# Tuning a minibinder against the strand edge of LSm6

A tyrosine juts from a β-strand of LSm6, offering a binder both an aromatic face and a hydroxyl group. The target here was this U6 snRNA-associated Sm-like protein, from Neoptera, and the starting point was a 68-residue minibinder. All structures and binding effects below were computed rather than measured, so they may be mistaken.

Target sequence: MSRKEALSQFIQQIHGRPVVVKLNSGVDYRGVLACLDGYMNIALEQTEEYVNGQLKDKYGDAFIRGNNVLYISTQKRRT

Starting binder: PPIYEYEIVIYVDEDGKPLALVRRSEIGAPPEDDQYVLLPEQIVEGKSEAEILALVRANADEFFPAAQ

Modelled complex:
Amino acid sequence: MSRKEALSQFIQQIHGRPVVVKLNSGVDYRGVLACLDGYMNIALEQTEEYVNGQLKDKYGDAFIRGNNVLYISTQKRRT
Amino acid sequence: PPIYEYEIVIYVDEDGKPLALVRRSEIGAPPEDDQYVLLPEQIVEGKSEAEILALVRANADEFFPAAQ
Repeated sequence: MSRKEALSQFIQQIHGRPVVVKLNSGVDYRGVLACLDGYMNIALEQTEEYVNGQLKDKYGDAFIRGNNVLYISTQKRRT
Repeated sequence: PPIYEYEIVIYVDEDGKPLALVRRSEIGAPPEDDQYVLLPEQIVEGKSEAEILALVRANADEFFPAAQ
């Protein structure tokens, strides 16, 4: 499996999962991953904005440009 | 305390910029519990895989958030 195929496979595996997107500004966006491309452009559903761990706002669909993204993480599955 | 295993893969995007995918697996847990973080060029550029893993391990609470 090539490295490009592995990244695409990972993106497909996490599609629809809850994620946290950390922006370079320090803001967190939490939502359900709808789209992620190789430039780290991100579309989220059911999006919540967190600042300093505090919920600041809720959005429906949100689009985040990859150049603003510090990282994206999957949230741990609830036990 | 939980024992974790880390795996890293470096990808190159369409613009030739590096990305790192880090997977954290808890020993003894099922694979569906694995956690992932994708790190872009500004974190990855200029670092070895070992340096990236060290950064991730040192900041694990940040990179692997708890469930809501």

That tyrosine is target Y71, and binder V37, L39, E62 and F63 surrounded it. The binder's third strand paired with the target's strand through backbone hydrogen bonds, from binder Y36 to target T74 and from binder L38 to target I72. Its first strand met the target helix carrying R3, A6 and L7.

A script chose the mutations, all in the binder. Each candidate was made from, and compared with, the baseline, meaning the best design up to that point.

## E14Y, D34N, A67I

The loop mutations E14Y, D34N and A67I were expected to hurt. Binder Y14 kept the contact with target Y39 and added G38, N34 made a backbone hydrogen bond to target R17, and I67 stayed against target K76. Binder Y11 lost target R3, but the contacts offered no clear explanation. The baseline stayed.

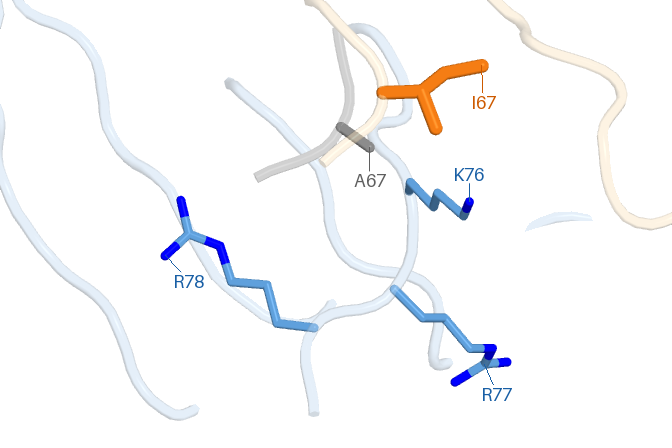
A67I beside target K76, R77 and R78, with the old side chain in gray, the new one in orange and target residues in blue. Throughout, dashed lines are the polar contacts of just the one model drawn; the discussion ignores those that don't recur across predictions.

## E32W, Y36R, P65N

With E32W, Y36R and P65N, binding was predicted to be far weaker, and the candidate was dropped. It could not be placed reliably on the target. In the baseline, binder Y36 had rested on target F10 and T74, and loop residue P65 on target V20 and S73, while E32 was peripheral. Replacing two rings with polar side chains plausibly cost nonpolar contact.

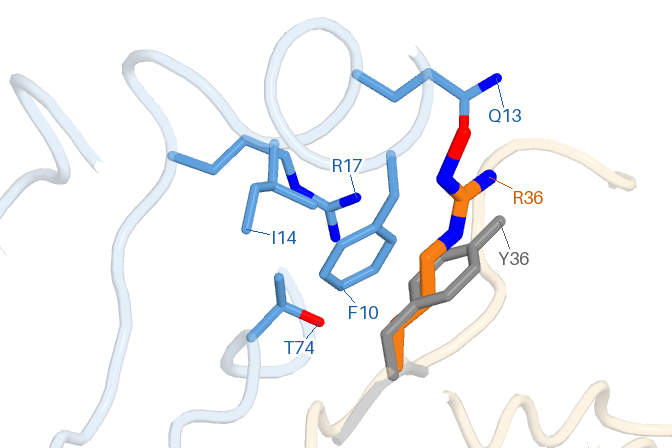
Y36R among target F10, Q13, I14, R17 and T74.

## E14L, V37H, Q42H

E14L, V37H and Q42H were computed to be strongly unfavorable and were discarded. No dependable complex emerged. Binder E14 had touched target Y39, V37 had fitted against target Y71 and S73, and Q42 had hydrogen-bonded to the backbone of target V69. Histidine may have suited the pairing strand less than compact valine did, though its effect was not isolated.

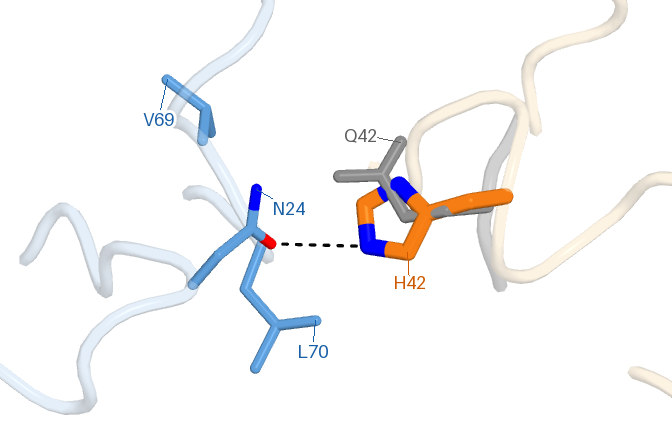
Q42H near target N24, V69 and L70.

## Y11F, D13S, I43A

The candidate carrying Y11F, D13S and I43A was predicted to bind more weakly and was not kept. On the binder's first strand, F11 retained target R3 and L7 but lost A6, and position 13 remained marginal. Shortening binder loop residue I43 removed its contact with target L70. These nonpolar losses apparently outweighed gains elsewhere, including a backbone bond from binder P65 to target K76.

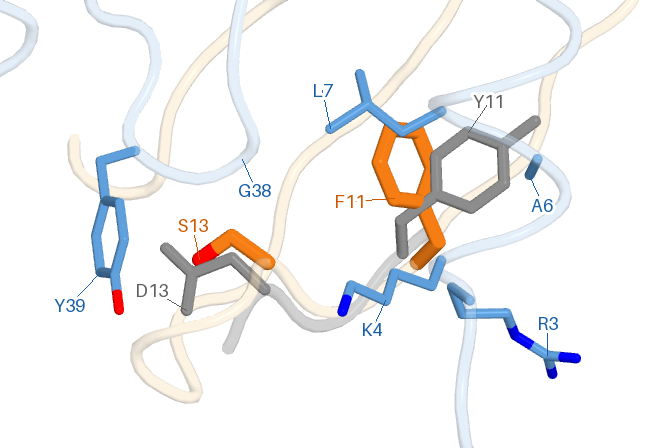
Y11F and D13S with target R3, A6, L7, G38 and Y39.

## Y11K, Y36F, E62D

Together, Y11K, Y36F and E62D were expected to hurt, leaving the baseline in place. Binder K11 only grazed target A6 and L7, where tyrosine had been seated, while F36 preserved the contacts of Y36. In the binder's helix, the shorter D62 lost the salt bridge to target K22 and kept only a backbone hydrogen bond to Y71. The visible losses thus lay at positions 11 and 62.

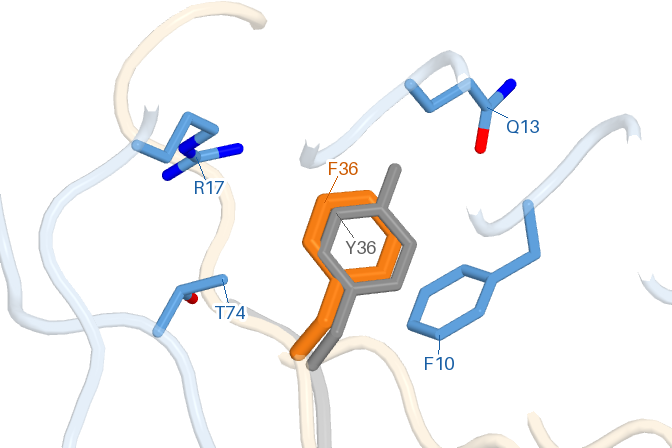
Y36F beside target F10, Q13, R17 and T74.

## V9I, L38Y, E62L

Much weaker binding was predicted for V9I, L38Y and E62L, which were set aside. Without a trustworthy pose, the old contacts were the only guide. Binder V9 had hardly reached the target, E62 had engaged target K22 and Y71, and L38 had nestled against target M40 and I72. Tyrosine may have been too long and polar for that greasy spot.

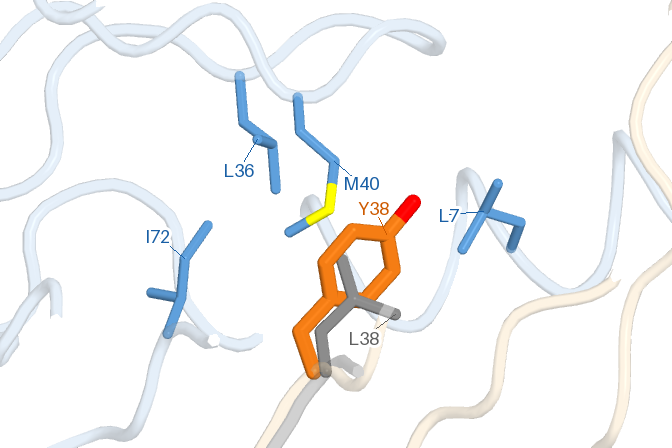
L38Y with target L7, L36, M40 and I72.

## D34E, E62W, A67K

D34E, E62W and A67K were computed to be unfavorable, so the baseline held. Binder W62 spread over target K22, L70 and Y71 but could not form the salt bridge, and binder Q42 lost its bond to target V69. Those polar losses may have outweighed the new backbone bonds from binder E34 to target R17 and from binder Y36 to target S73. Binder position 67 traded target K76 for R78.

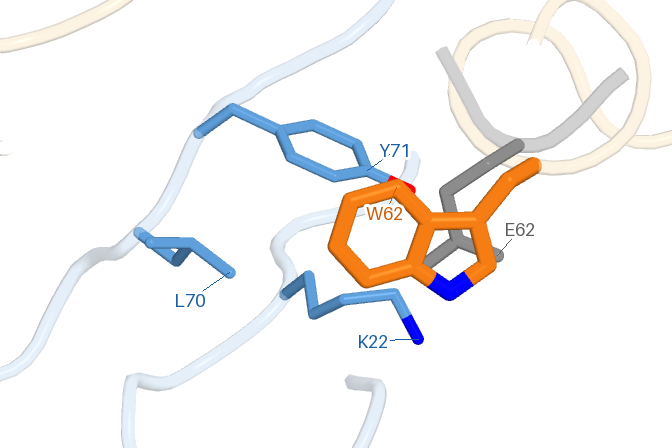
E62W next to target K22, L70 and Y71.

## I10D, E62L, P65Y

Combining I10D, E62L and P65Y was expected to hurt, and none was retained. Binder Y65 gained hydrogen bonds to target K22, D28 and Y71, and D10 exchanged a backbone bond to target R3 for contact with A6. However, binder L62 lacked the salt bridge, L39 left target Y71, and Y11 left target R3 and L7. New hydrogen bonds must pay for displacing water, so they may not have offset the lost packing.

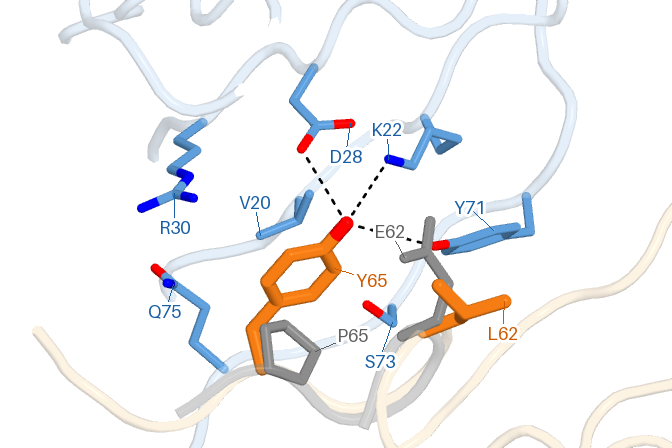
P65Y and E62L with target V20, K22, D28, Y71 and S73.

## V37Q, L38W, A67D

V37Q, L38W and A67D gave a candidate predicted to bind far more weakly. It had no reliable pose and was dropped. Binder V37 and L38 had formed the middle of the pairing strand, and A67 had touched target K76. As with tyrosine earlier, a large ring at position 38 may have crowded target M40 and I72, although the other mutations could share the blame.

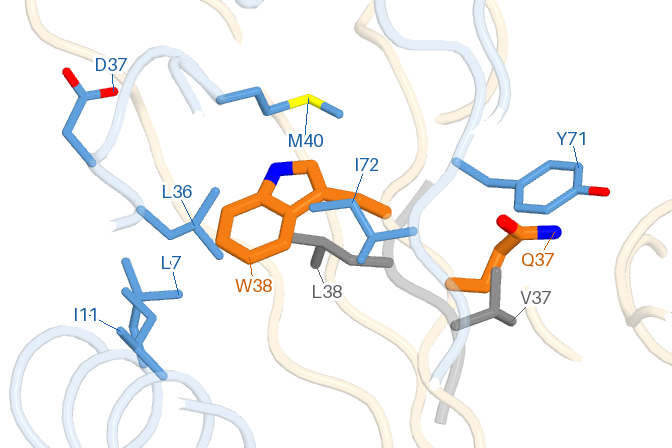
L38W and V37Q among target L7, L36, M40, Y71 and I72.

## Y11L, P40G, Q42R

The set Y11L, P40G and Q42R was computed to be highly unfavorable, and the baseline was unchanged. Binder Y11 had lain on the target helix, P40 had covered target M40 and L70, and Q42 had bonded to target V69. Disturbing both areas at once may have been too much, but the modelled complex was too uncertain to tell.

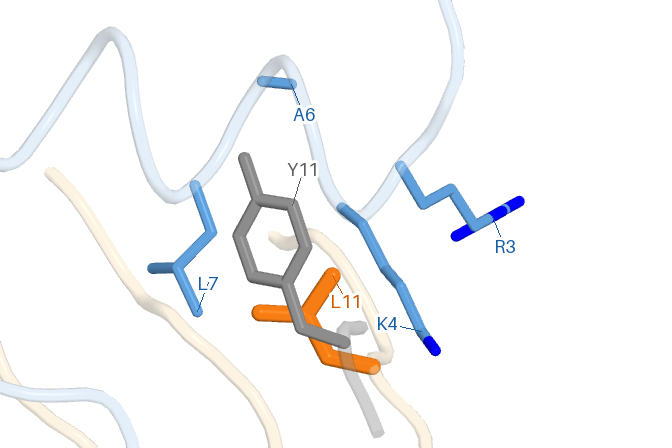
Y11L in an overlay with target R3, K4, A6 and L7.

## D13S, D33E, E62D

Predicted binding was essentially unchanged by D13S, D33E and E62D, which were not adopted. Binder positions 13 and 33 stayed at the fringe. Binder D62 again gave up the salt bridge to target K22 and the side-chain contacts with Y71, suggesting that these mattered less than their appearance implied.

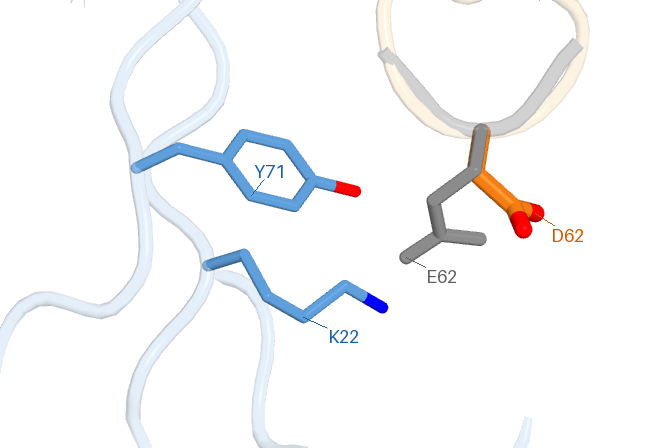
E62D beside target K22 and Y71.

## I10F, Y11K

With I10F and Y11K, the candidate was predicted to bind far more tightly and became the baseline. Binder I10 had offered a backbone hydrogen bond to target R3, whereas the new phenylalanine lay against target M1, A6 and Q9. Binder K11 had no steady partner, but V12 reached target M1 and E14 engaged target R3. Meanwhile, binder Y36 lost target F10 and sat against Q13, and binder L39 lost target Y71.

The first strand seemed to have found a different fit on the target helix. Since Y11K had appeared in an unfavorable set, the phenylalanine was the tempting explanation, but it was never tested alone.

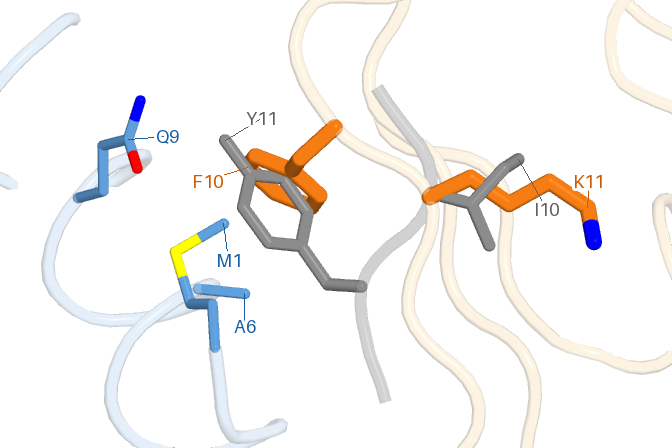
I10F and Y11K in an overlay with target M1, A6 and Q9.

## L21F, Y36K

On this baseline, L21F and Y36K were expected to hurt badly and were rejected. No credible pose was obtained. Binder L21, on the second strand, had touched target F10, and Y36 had lain against target Q13 and T74. Lysine lacks a flat ring and would bring positive charge near target R17, either of which could have contributed.

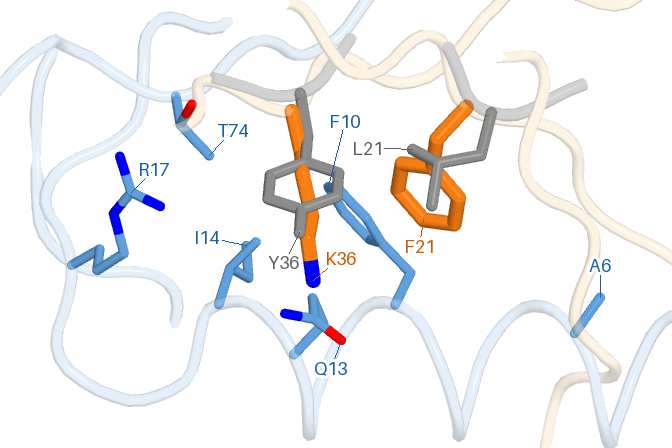
Y36K and L21F in an overlay with target F10, Q13, R17 and T74.

## Y36Q, F63K

Y36Q with F63K was computed to be very unfavorable, so neither was carried forward. Binder Q36 kept the backbone bonds to target T74 but exchanged Q13 for target F10, and K63, in the helix, still met target Y71 and S73. The binder's own F10 lost target M1, A6 and Q9. The two replaced rings may have helped position the whole binder.

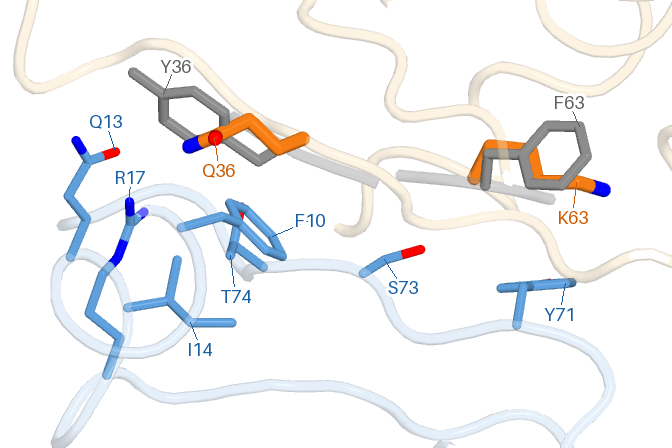
Y36Q and F63K with target F10, Q13, Y71, S73 and T74.

## L21F, Y36E

Pairing L21F with Y36E led to a prediction of much weaker binding, and the baseline stayed. Binder E36 formed a salt bridge with target R17 and bonded to T74, F21 touched target F10 and Q13, and Q42 gained a bond to target N24. What disappeared was the tyrosine's packing and its bond to target Q13. Complementary charge apparently could not replace the ring, unless F21 was itself the problem.

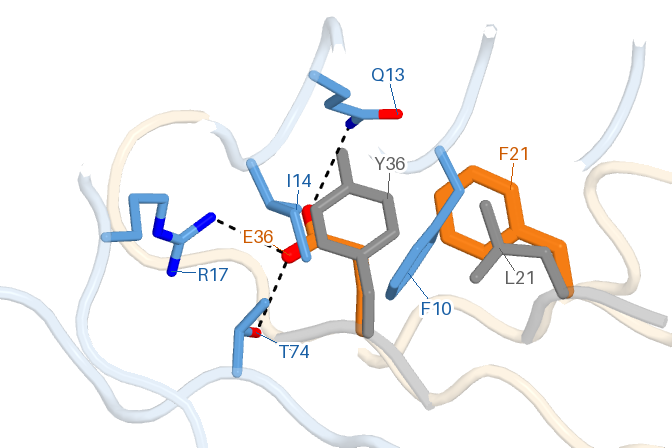
Y36E and L21F near target F10, Q13, I14, R17 and T74.

## K17Y, Y36R, E62D

K17Y, Y36R and E62D were expected to hurt and were left behind. Binder position 17, on the second strand, kept its backbone bond to target R3, while D62 lost the salt bridge to target K22. Binder R36 preserved bonds to target Q13 and T74 but sat close to target R17. Repulsion may have added to the cost, though the missing ring better fitted the results across position 36.

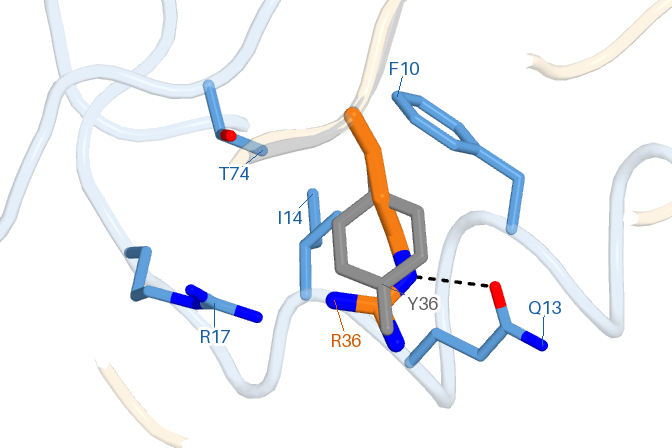
Y36R alongside target F10, Q13, I14, R17 and T74.

## L38S, Q68L

A large drop in predicted binding followed L38S and Q68L, which were discarded. The complex could not be modelled with confidence. The binder's terminal Q68 had only skimmed the target, whereas L38 had contacted target F10, M40 and I72. Small, polar serine probably left that patch unfilled. Taken with the tyrosine and tryptophan candidates, this suggested a need for a medium-sized nonpolar side chain.

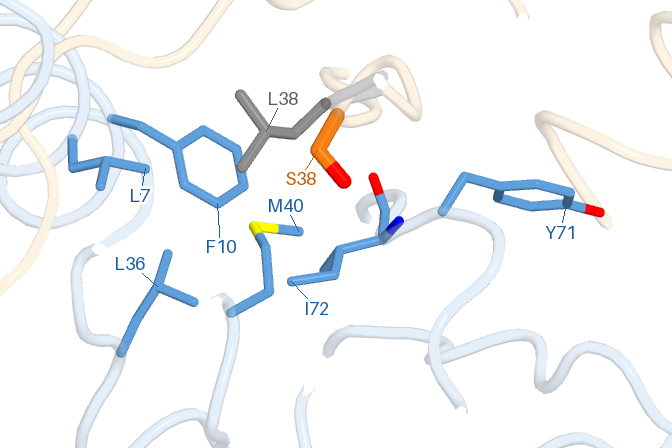
L38S in an overlay with target L7, F10, M40 and I72.

## D33Y, P40G, Q42R

The loop mutations D33Y, P40G and Q42R were computed to be favorable and entered the baseline. Binder Y33 leaned on target R77, where aspartate had made little contact. Binder G40 gave up proline's contacts with target M40, L70 and Y71 but formed a backbone hydrogen bond with L70. Glycine has the amide hydrogen that proline lacks, which plausibly let the strand pairing extend. Binder R42 moved from target V69 and L70 to N24.

Elsewhere, binder F10 left the target helix, K11 settled on target A6 and L7, and E14 made a backbone bond with target G38. No single mutation could be credited.

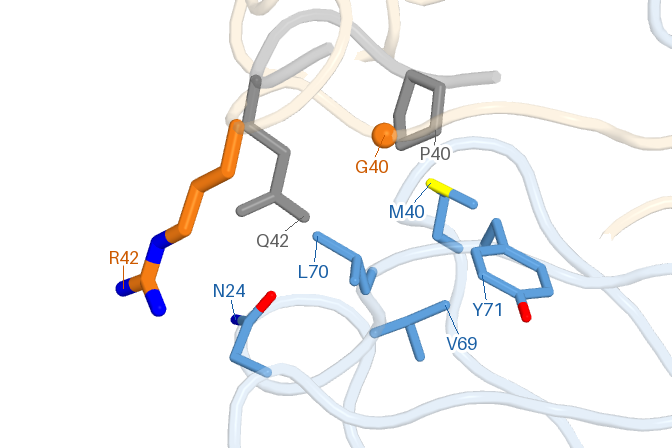
P40G and Q42R with target N24, M40, V69, L70 and Y71.

## F10M, K11L, V12P

F10M, K11L and V12P, all on the first strand, were expected to help and were kept. Binder F10 had been left without a steady partner, and M10 made a backbone hydrogen bond to target R3. Binder L11 contacted target R3 and L7 in place of lysine's A6 and L7, plausibly a better match for the nonpolar L7. Binder P12 only brushed target R3, as valine had, so contacts did not explain any role it played.

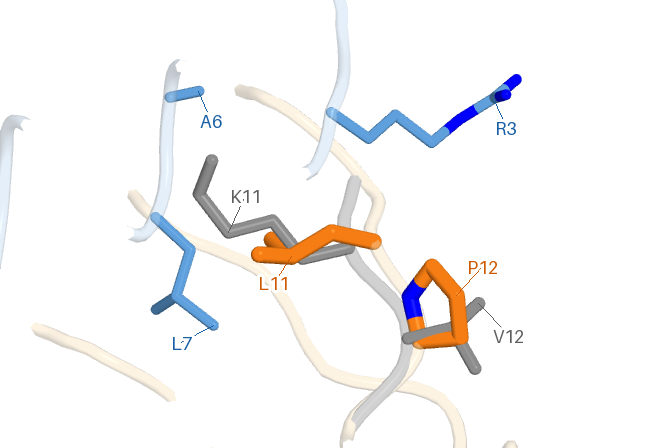
K11L and V12P beside target R3, A6 and L7.

## The resulting design

The best design carried I10M, Y11L, V12P, D33Y, P40G and Q42R, and was predicted to bind far more tightly than the start, with a confidently modelled interface.

Final binder: PPIYEYEIVMLPDEDGKPLALVRRSEIGAPPEYDQYVLLGERIVEGKSEAEILALVRANADEFFPAAQ

It included Y11L, P40G and Q42R, the very set computed to be highly unfavorable in the starting design. Their effect evidently depended on the surrounding sequence.

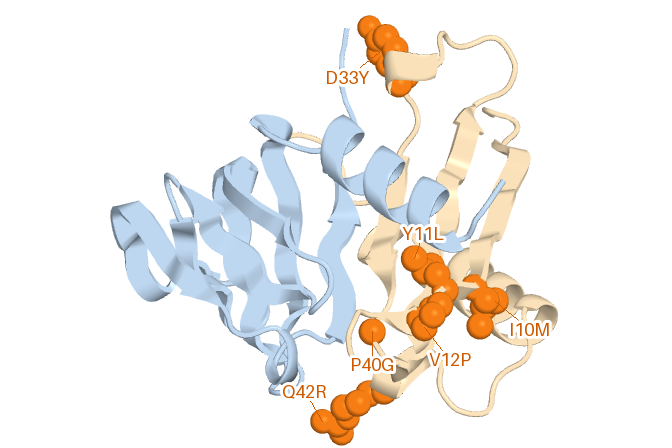
The whole final complex, with the target in pale blue, the binder in pale orange and side chains that differ from the start as orange spheres.

## What this target wants from a binder

The predictions favored a strand paired with target L70, I72 and T74 through the backbone of binder positions 40, 38 and 36. Leucine suited position 38, where it finally met target L7, F10, M40 and I72, and tyrosine suited position 36, against target F10, Q13, I14 and T74. Glycine served at 40 in a suitable background, accompanied by R42 and Y33.

Around target Y71, the favored design retained nonpolar binder residues V37, L39, I43 and F63, with P65 nearby on target V20. It also kept E62, though that salt bridge looked dispensable. Facing the target helix, the predictions favored a nonpolar side chain at binder position 10 or 11, with the two best treated as a unit.

They argued against charged or polar replacements for the ring at 36, bulky aromatics or serine at 38, and polar residues at 37, although each came with other mutations. Extra hydrogen bonds or a new salt bridge were no guarantee of better predicted binding when nonpolar packing was lost.